# Mutating a nanobody against the PNKP phosphatase domain

The surface this nanobody covers is a patch of helix and adjoining loop on a polynucleotide kinase PNKP phosphatase domain-containing protein. It mixes charged side chains with rings and small polar groups.

Target sequence: MNTLLPAAVLVDIDGTLAARVTDRSPYDWHRVGEDAPVAAVVTVVRALHAAGHRIVVVSGRDDECRRQTESWLTHHLDVPYDELLMRRARDNRRDAVVKRELYKRHIRDRYDVQFVLDDRDQVVRMWRELGLVCFQVAPGNF

Starting nanobody: QVQLQESGGGLVQAGGSLRLSCAASGNTISDKLMGWYRQAPGKEREFVAAIFPDGYTDYADSVKGRFTISRDNAKNTVYLQMNSLKPEDTAVYYCASFKDGYWGQGTQVTVSS

In silico complex, binder last:
């Protein structure tokens, strides 16, 4: 634990903070604003922020939908998160590969990560391989 | 460390107006997502308005057309102009600085019928 870095929690969006509730495909990036918040996860993240943790949002969503995602977070998460880290447009690598890269480039040397909230099996395994505690919030065999 | 100080709250009759201010110190806010949230007694905190670094603004449906968020970079301050106030707008209003991860202390707005 590095006490010089701020304590933070990493939080995934799709299948963690947000659930699809309309007929949108998971790749209809322009329609991500239609998603519903997962109340239990939002409640936990609000409590973590109130306890002094920085919130870093790490998403496999294509950054073409950054504005829509930011708007969704301001409407539904209602905590002032530190970062929204996203997949670059047209980066088609597996979610675990993308999120591992985002961690190494933007998180590892800036935050003392306490744990991660995520749902997808491949990504949960990746977080644990990095030595991080990961709470898998929903079934994620996909 | 950023400090956020809200002001401008008070008691106002329905149909009236108030302008809230959120003065930031410790860091500039010109490149940050800034927001206003509110919490009425016994209710969850809810989103009111946000202003993005590029000047884009977003509003909760319940306040669209009545509230306007703006930013004065020279004063390092975010404003919420609240017009056509209704009793259901009564709440403590909080300013938020996103990249810094911080809430202000809040300012009370009370709208009498």
């Amino acid at each position: 634990m590095n006490t010089l870095l701020p304590a933070a929690v990493l939080v995934d969006i799709d299948g963690t903070l947000a659930a699809r509730v309309t007929d949108r495909s998971p790749y209809d990036w322009h329609r991500v604003g239609e998603d519903a918040p997962v109340a239990a996860v939002v409640t936990v993240v609000r409590a973590l922020h109130a306890a002094g943790h920085r919130i870093v949002v790490v998403s496999g969503r294509d950054d073409e939908c950054r504005r829509q995602t930011e708007s969704w977070l301001t409407h539904h998460l209602d905590v002032p998160y530190d970062e929204l880290l996203m997949r670059r447009a047209r980066d088609n690598r597996r979610d675990a590969v993308v999120k591992r890269e985002l961690y190494k480039r933007h998180i590892r040397d800036r935050y003392d990560v306490q744990f991660v909230l995520d749902d997808r099996d491949q990504v949960v395994r990746m977080w644990r391989e990095l030595g991080l505690v990961c709470f898998q919030v929903a079934p994620g065999n996909f | 460390q950023v400090q956020l100080q809200e002001s401008g709250g008070g008691l106002v009759q329905a149909g009236g107006s108030l302008r809230l201010s959120c003065a930031a110190s410790g860091n500039t806010i010109s490149d940050k997502l800034m927001g206003w949230y509110r919490q009425a007694p016994g209710k969850e905190r809810e989103f009111v308005a946000a202003i993005f670094p590029d000047g884009y603004t977003d509003y909760a449906d319940s306040v669209k057309g009545r509230f306007t968020i703006s930013r004065d970079n020279a004063k390092n301050t975010v404003y919420l102009q609240m017009n056509s106030l209704k009793p259901e707008d009564t709440a403590v209003y909080y300013c938020a600085s996103f990249k810094d991860g911080y809430w202000g202390q809040g300012t009370q707005v009370t709208v009498s019928s």

Every structure and binding change here is a computational prediction, not an experimental observation. Residues are numbered sequentially along each chain, without an antibody numbering scheme. Each mutant is built on the running best and compared with it, beginning with the starting nanobody.

## 1. L33P

Q: The binder's Leu33, in CDR1, grazes the target's Thr74 and Tyr81. Claim: L33P is predicted to improve binding. Agree or disagree?

A: Disagree; it is predicted to bind far worse, with no reliable placement on the target. Proline restricts the backbone and removes an amide hydrogen, which may distort the binding face.

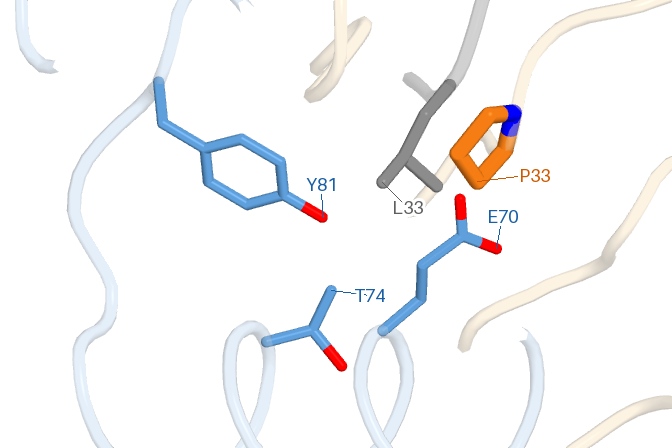
L33P near the target's Glu70, Thr74 and Tyr81, with the old side chain gray, the new one orange and target residues blue. In every panel, a dashed line is a polar contact in that particular model; the text follows the consensus of the predictions, so the two can differ.

## 2. F98Y

Q: The binder's Phe98, in CDR3, rests against the target's Thr74, Pro80 and Tyr81. Is F98Y predicted to bind worse?

A: Yes, far worse, and its docking becomes uncertain. The added hydroxyl may be costly to bury in this largely nonpolar spot.

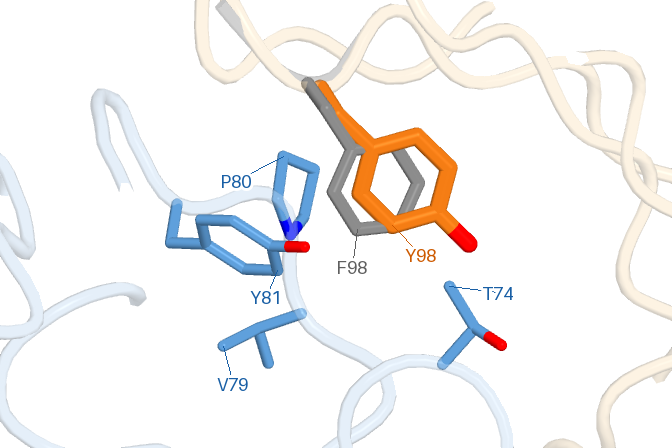
F98Y with the target's Thr74, Val79, Pro80 and Tyr81.

## 3. D54Y and Y59S

Q: In the binder's CDR2, Asp54 forms a salt bridge with the target's Arg67, and Tyr59 brushes its His75. Are D54Y and Y59S together expected to increase affinity?

A: No; a large decrease is expected, and no convincing complex emerges. Losing the charge that pairs with Arg67 is a plausible cause, though the two effects cannot be separated.

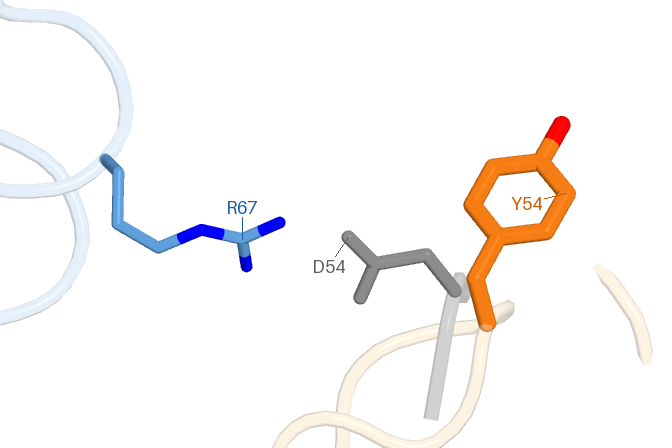
D54Y beside the target's Arg67, with the mutant laid onto the earlier design's pose.

## 4. A96G

Q: The binder's Ala96, at the base of CDR3, sits against the target's Pro80. What's the likely effect of A96G?

A: Likely a large loss in binding, with no dependable pose. Glycine removes the methyl group that meets the proline ring and may also loosen the loop.

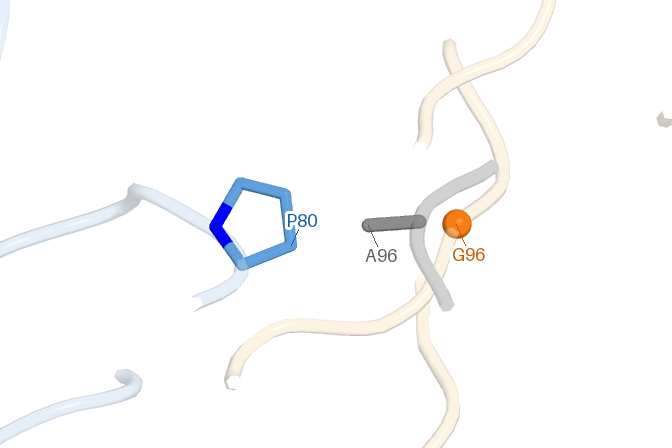
A96G beside the target's Pro80, with the mutant overlaid on the earlier design's pose.

## 5. Y59K and F98S

Q: The binder's Tyr59 skims the target's His75, while its Phe98 covers Thr74, Pro80 and Tyr81. Is binding predicted to be lost with Y59K and F98S?

A: Yes, predicted binding declines steeply, and the binder's position is unresolved. Serine cannot fill the space of an aromatic ring, which probably matters, although Lys59 may contribute.

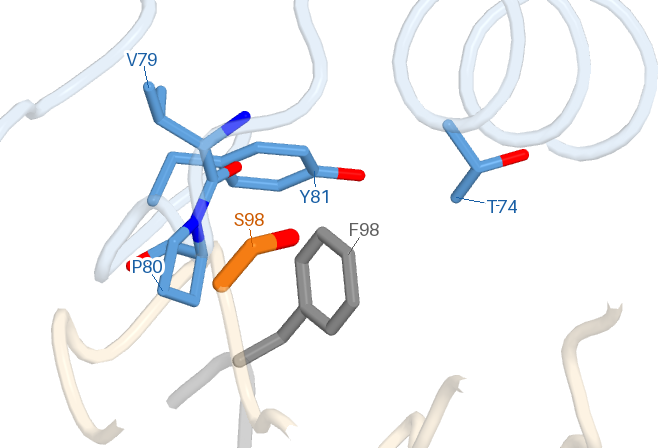
F98S with the target's Thr74, Val79, Pro80 and Tyr81, the mutant superimposed on the earlier design's pose.

## 6. Y56G

Q: The binder's Tyr56, in CDR2, lies against the target's Arg67. Claim: Y56G makes a better binder in the model. Agree or disagree?

A: Disagree; it is modelled to bind worse. Glycine hardly reaches Arg67, probably giving up a useful pairing of aromatic ring and arginine. Elsewhere, the binder's Phe52 gains contact with the target's Ser71, while its Trp103 leaves the target's Asp78.

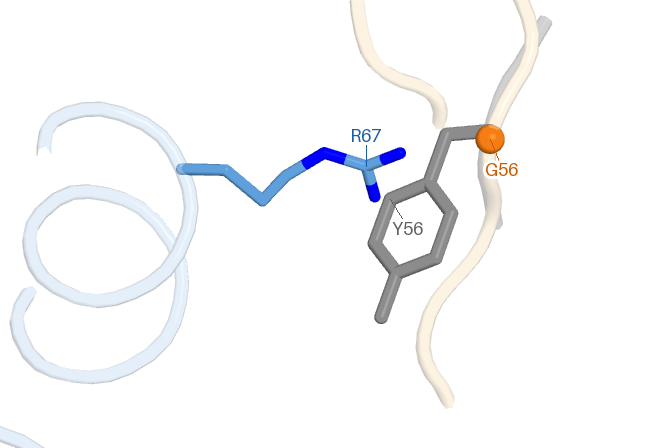
Y56G next to the target's Arg67.

## 7. Y102R

Q: The binder's Tyr102, in CDR3, makes only glancing contact with the target's Pro80. Is Y102R predicted to bind worse?

A: No, better, and it becomes the running best. Arginine touches Pro80 just as lightly, so the contacts do not explain the gain.

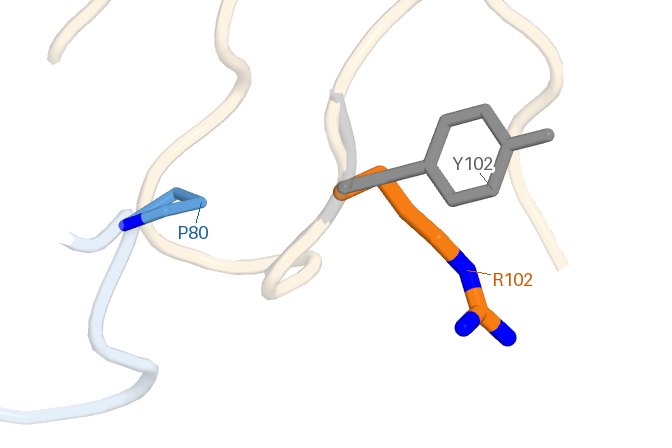
Y102R near the target's Pro80.

## 8. K99G

Q: The binder's Lys99, in CDR3, forms a salt bridge with the target's Glu83. Is K99G expected to increase affinity?

A: Yes, an increase is expected, and K99G joins Y102R in the running best. The salt bridge goes, and glycine only brushes the target's Tyr81 and Asp82, but the binder's Phe98 now also reaches the target's Val79. Shedding the side chain may let CDR3 settle more snugly.

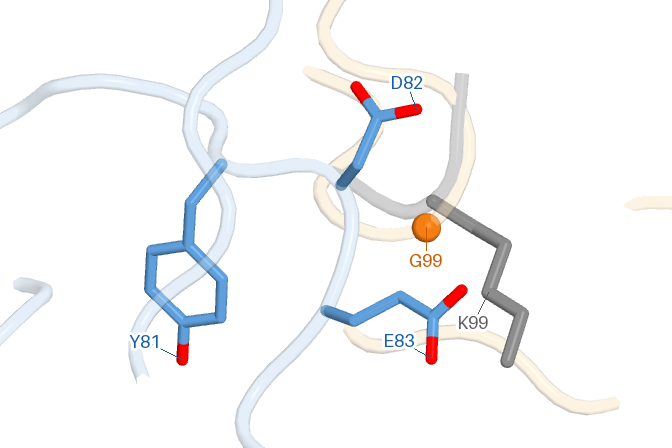
K99G with the target's Tyr81, Asp82 and Glu83.

## 9. G101F

Q: The binder's Gly101, in CDR3, hydrogen-bonds through its backbone to the target's His49. What's the likely effect of G101F?

A: Likely a large loss in binding. The ring meets the target's His49 and Arg54, but the hydrogen bond disappears. The binder's Ala96, Phe98 and Trp103 also lose contact with the target's Pro80, Val79 and Asp78, respectively, suggesting that the bulk pries CDR3 away.

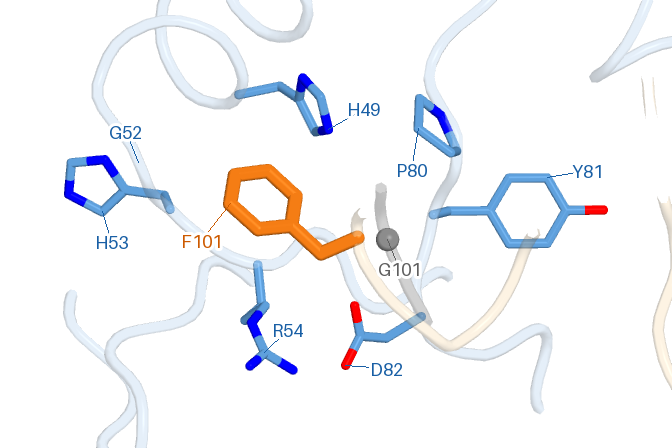
G101F among the target's His49, Arg54, Pro80 and neighbouring residues.

## 10. F52Y and F98W

Q: The binder's Phe52, in CDR2, leans on the target's Arg67 and Glu70. Its Phe98 contacts the target's Thr74, Val79, Pro80 and Tyr81 and shares a backbone hydrogen bond with Asp82. Is binding predicted to be lost with F52Y and F98W?

A: No, a gain is predicted, and both enter the running best. Tyr52 keeps the same partners. Trp98 retains Thr74, Pro80 and Tyr81 but gives up Val79 and the Asp82 bond, while the binder's framework Arg45 gains a salt bridge to the target's Asp78. The broader ring may fill its site better, and the new hydroxyl may suit its charged neighbours, but neither mutation can be credited alone.

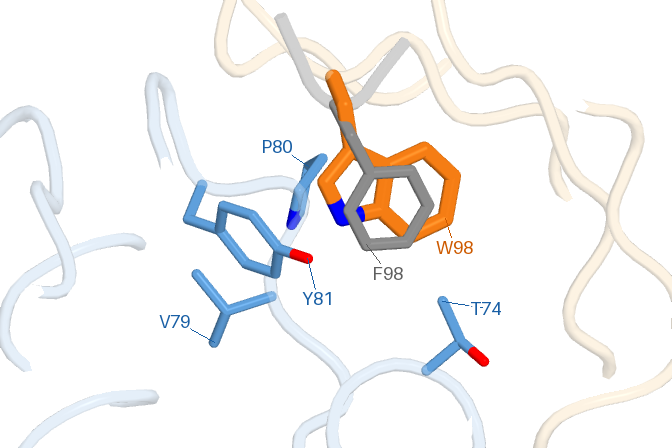
F98W against the target's Thr74, Val79, Pro80 and Tyr81.

## 11. D54I and G99L

Q: The binder's Asp54 pairs with the target's Arg67, and its Gly99 now makes a backbone-to-backbone hydrogen bond with the target's Tyr81. Claim: D54I with G99L is predicted to beat the running best. Agree or disagree?

A: Disagree; it is predicted to bind far worse, with no trustworthy docking. Isoleucine cannot form the salt bridge, and leucine may crowd a close backbone approach. Either could be responsible.

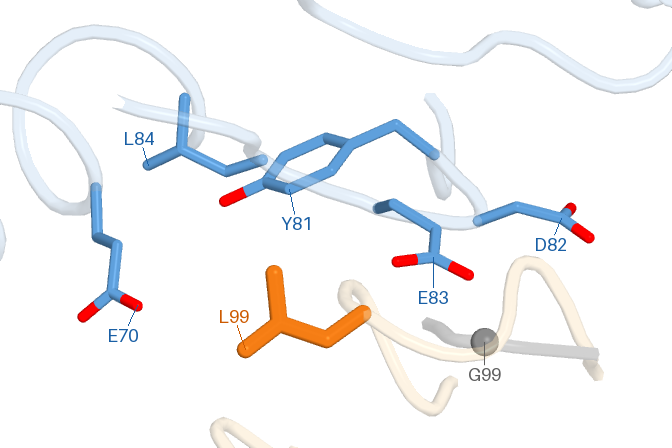
G99L with the target's Glu70, Tyr81, Asp82, Glu83 and Leu84.

## 12. G99S

Q: The binder's Gly99 bonds to the backbone of the target's Tyr81. Is G99S on its own predicted to bind worse?

A: Yes, far worse. Serine merely grazes Tyr81 and Asp82, the hydrogen bond is gone, and the binder's Ala96 comes off the target's Pro80. Even a small side chain seems to disturb the fit, perhaps because the loop needs a shape that glycine adopts most easily.

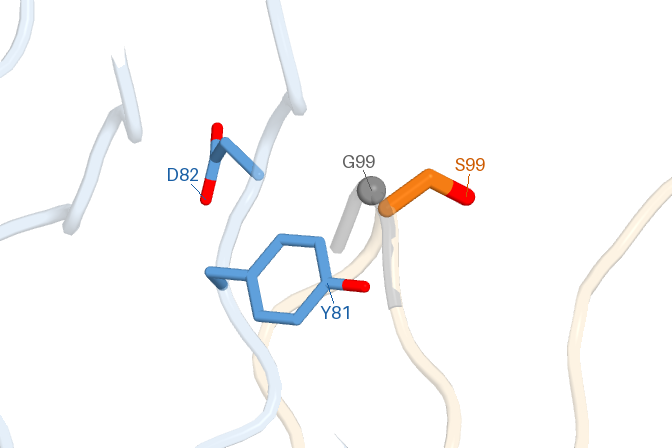
G99S beside the target's Tyr81 and Asp82.

## 13. Y59N

Q: The binder's Tyr59 has only slight contact with the target's His75. Is Y59N expected to increase affinity?

A: No; essentially no change is expected, and the running best keeps tyrosine. Asparagine is equally peripheral, which probably explains the tolerance, although the binder's Glu44 loses its salt bridge with the target's Arg46.

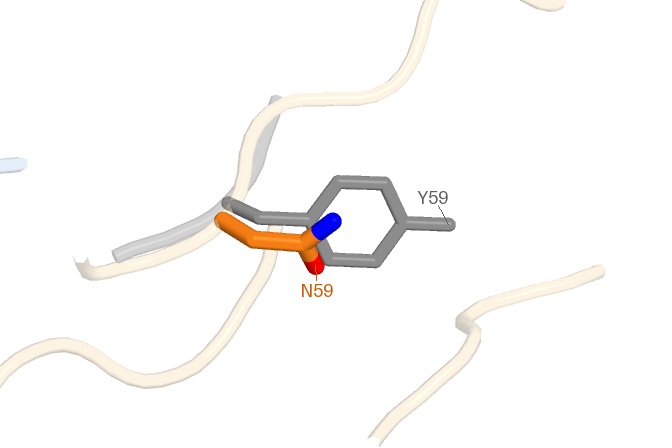
Y59N, with no target residue close enough to be drawn.

## 14. Y52D and S97L

Q: The binder's Tyr52 lies across the target's Arg67 and Glu70, and its Ser97, in CDR3, skims Pro80. What's the likely effect of Y52D with S97L?

A: Likely a large loss in binding. Asp52 forms a salt bridge with Arg67 but sits near the like-charged Glu70, and Leu97 still scarcely meets Pro80. The binder's Glu44 and Ala96 lose hold of the target's Arg46 and Pro80. Repulsion and the missing ring may outweigh the new bridge, though leucine could share the blame.

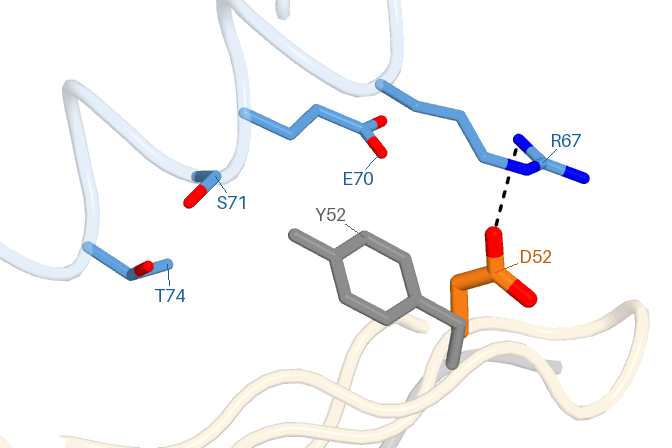
Y52D with the target's Arg67, Glu70, Ser71 and Thr74.

## 15. G101N

Q: The backbone of the binder's Gly101 hydrogen-bonds to the target's His49. Is binding predicted to be lost with G101N?

A: Yes, predicted binding declines, even though asparagine also hydrogen-bonds to His49 and rests on it and the target's Arg54. Together with G101F, this suggests that glycine's small size or flexibility is worth more than added contact.

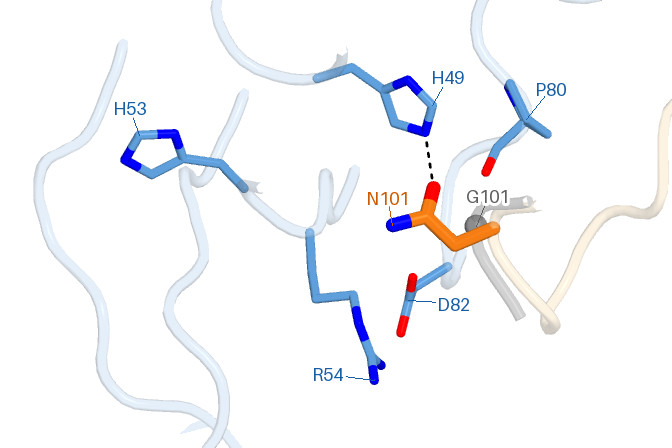
G101N near the target's His49, Arg54 and Pro80.

## 16. Y56Q and Y59M

Q: The binder's Tyr56 presses on the target's Arg67, and its Tyr59 brushes His75. Claim: Y56Q with Y59M improves predicted binding. Agree or disagree?

A: Disagree; it is predicted to bind worse. Gln56 hydrogen-bonds to Arg67, Met59 stays marginal, and the binder's Trp98 gains a hydrogen bond to the backbone of the target's Val79. Since Y56G also fares worse and Y59N is neutral, the lost ring at 56 is the likelier cause.

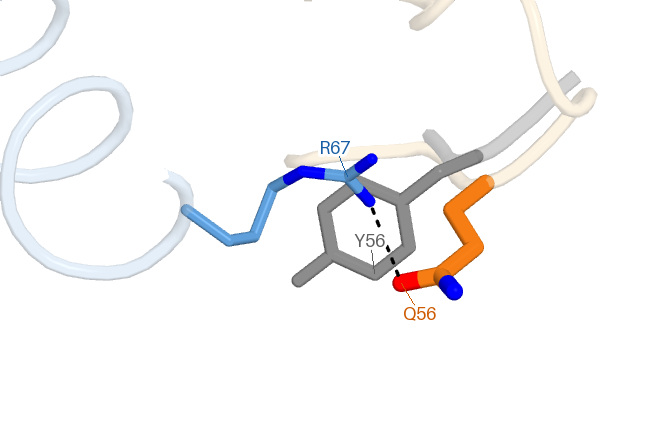
Y56Q beside the target's Arg67.

## 17. Y52F and G99I

Q: The binder's Tyr52 contacts the target's Arg67 and Glu70, and its Gly99 bonds to the backbone of Tyr81. Is Y52F with G99I predicted to bind worse?

A: Yes, far worse. Phe52 shifts to the target's Glu70 and Ser71, while Ile99 loses the backbone bond and just grazes Asp82. The bridge from the binder's Arg45 to the target's Asp78 also breaks. Given G99S, isoleucine is the stronger suspect, though it is not tested alone.

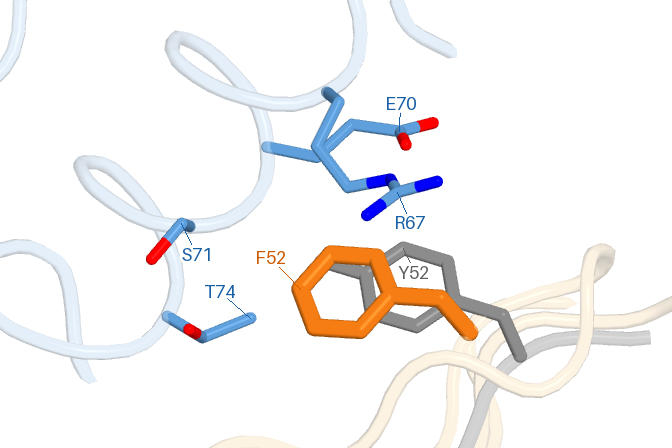
Y52F with the target's Arg67, Glu70, Ser71 and Thr74.

## 18. W98Y

Q: The binder's Trp98 nestles against the target's Thr74, Pro80 and Tyr81. Is W98Y expected to increase affinity?

A: No; a decrease is expected. Tyrosine keeps those partners, but the binder's Arg45 loses its bridge to the target's Asp78. As with F98Y, a hydroxyl-tipped ring seems a poorer match here.

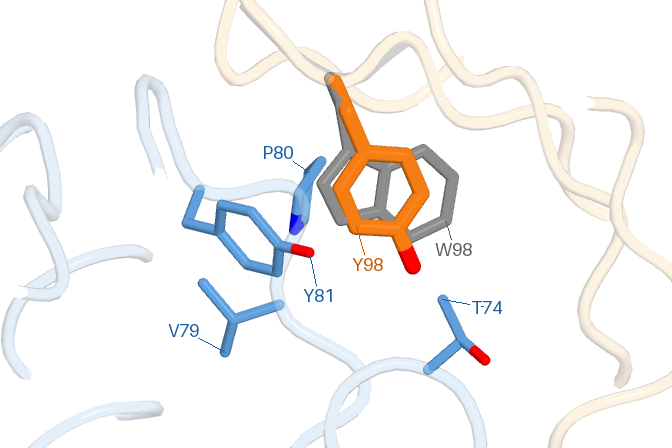
W98Y against the target's Thr74, Val79, Pro80 and Tyr81.

## The best design

The overall best is mutant 10, carrying F52Y, F98W, K99G and Y102R. It is predicted to bind far better than the starting nanobody, with a confidently modelled interface.

Final nanobody: QVQLQESGGGLVQAGGSLRLSCAASGNTISDKLMGWYRQAPGKEREFVAAIYPDGYTDYADSVKGRFTISRDNAKNTVYLQMNSLKPEDTAVYYCASWGDGRWGQGTQVTVSS

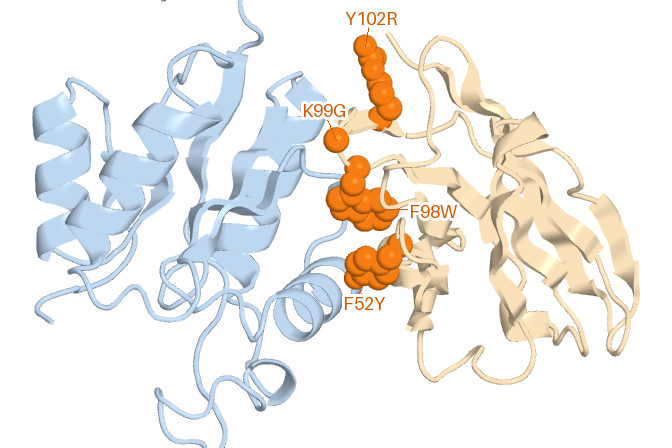
The whole final complex, with the target pale blue, the binder pale orange and the side chains that differ from the start as orange spheres.

## What this target wants from a binder

Around the target's Thr74, Pro80 and Tyr81, the predictions favor a large, mostly nonpolar ring at binder position 98, tryptophan in the best design, with alanine at 96 against Pro80. They favor glycine at 99 and 101, where the binder's backbone bonds to the target's Tyr81 and His49.

At the target's Arg67 and Glu70, they favor aromatic rings at binder positions 52 and 56 and aspartate at 54, although the evidence for 52 and 54 comes from paired mutations. Arginine is preferred to tyrosine at 102 for unclear reasons, and 59 tolerates asparagine.

Binder residues left unmutated complete the modelled interface. Glu44 and Arg45 pair with the target's Arg46 and Asp78, Asp58 hydrogen-bonds to its Ser71 and His75, and Tyr37, Phe47 and Trp103 cover the stretch from its Thr74 to Pro80.

The predictions argue against proline at binder position 33, glycine at 56 or 96, tyrosine at 98, and side chains at 99 or 101. On this surface, a new salt bridge or hydrogen bond does not appear to repay the loss of a well-seated ring or a close backbone fit.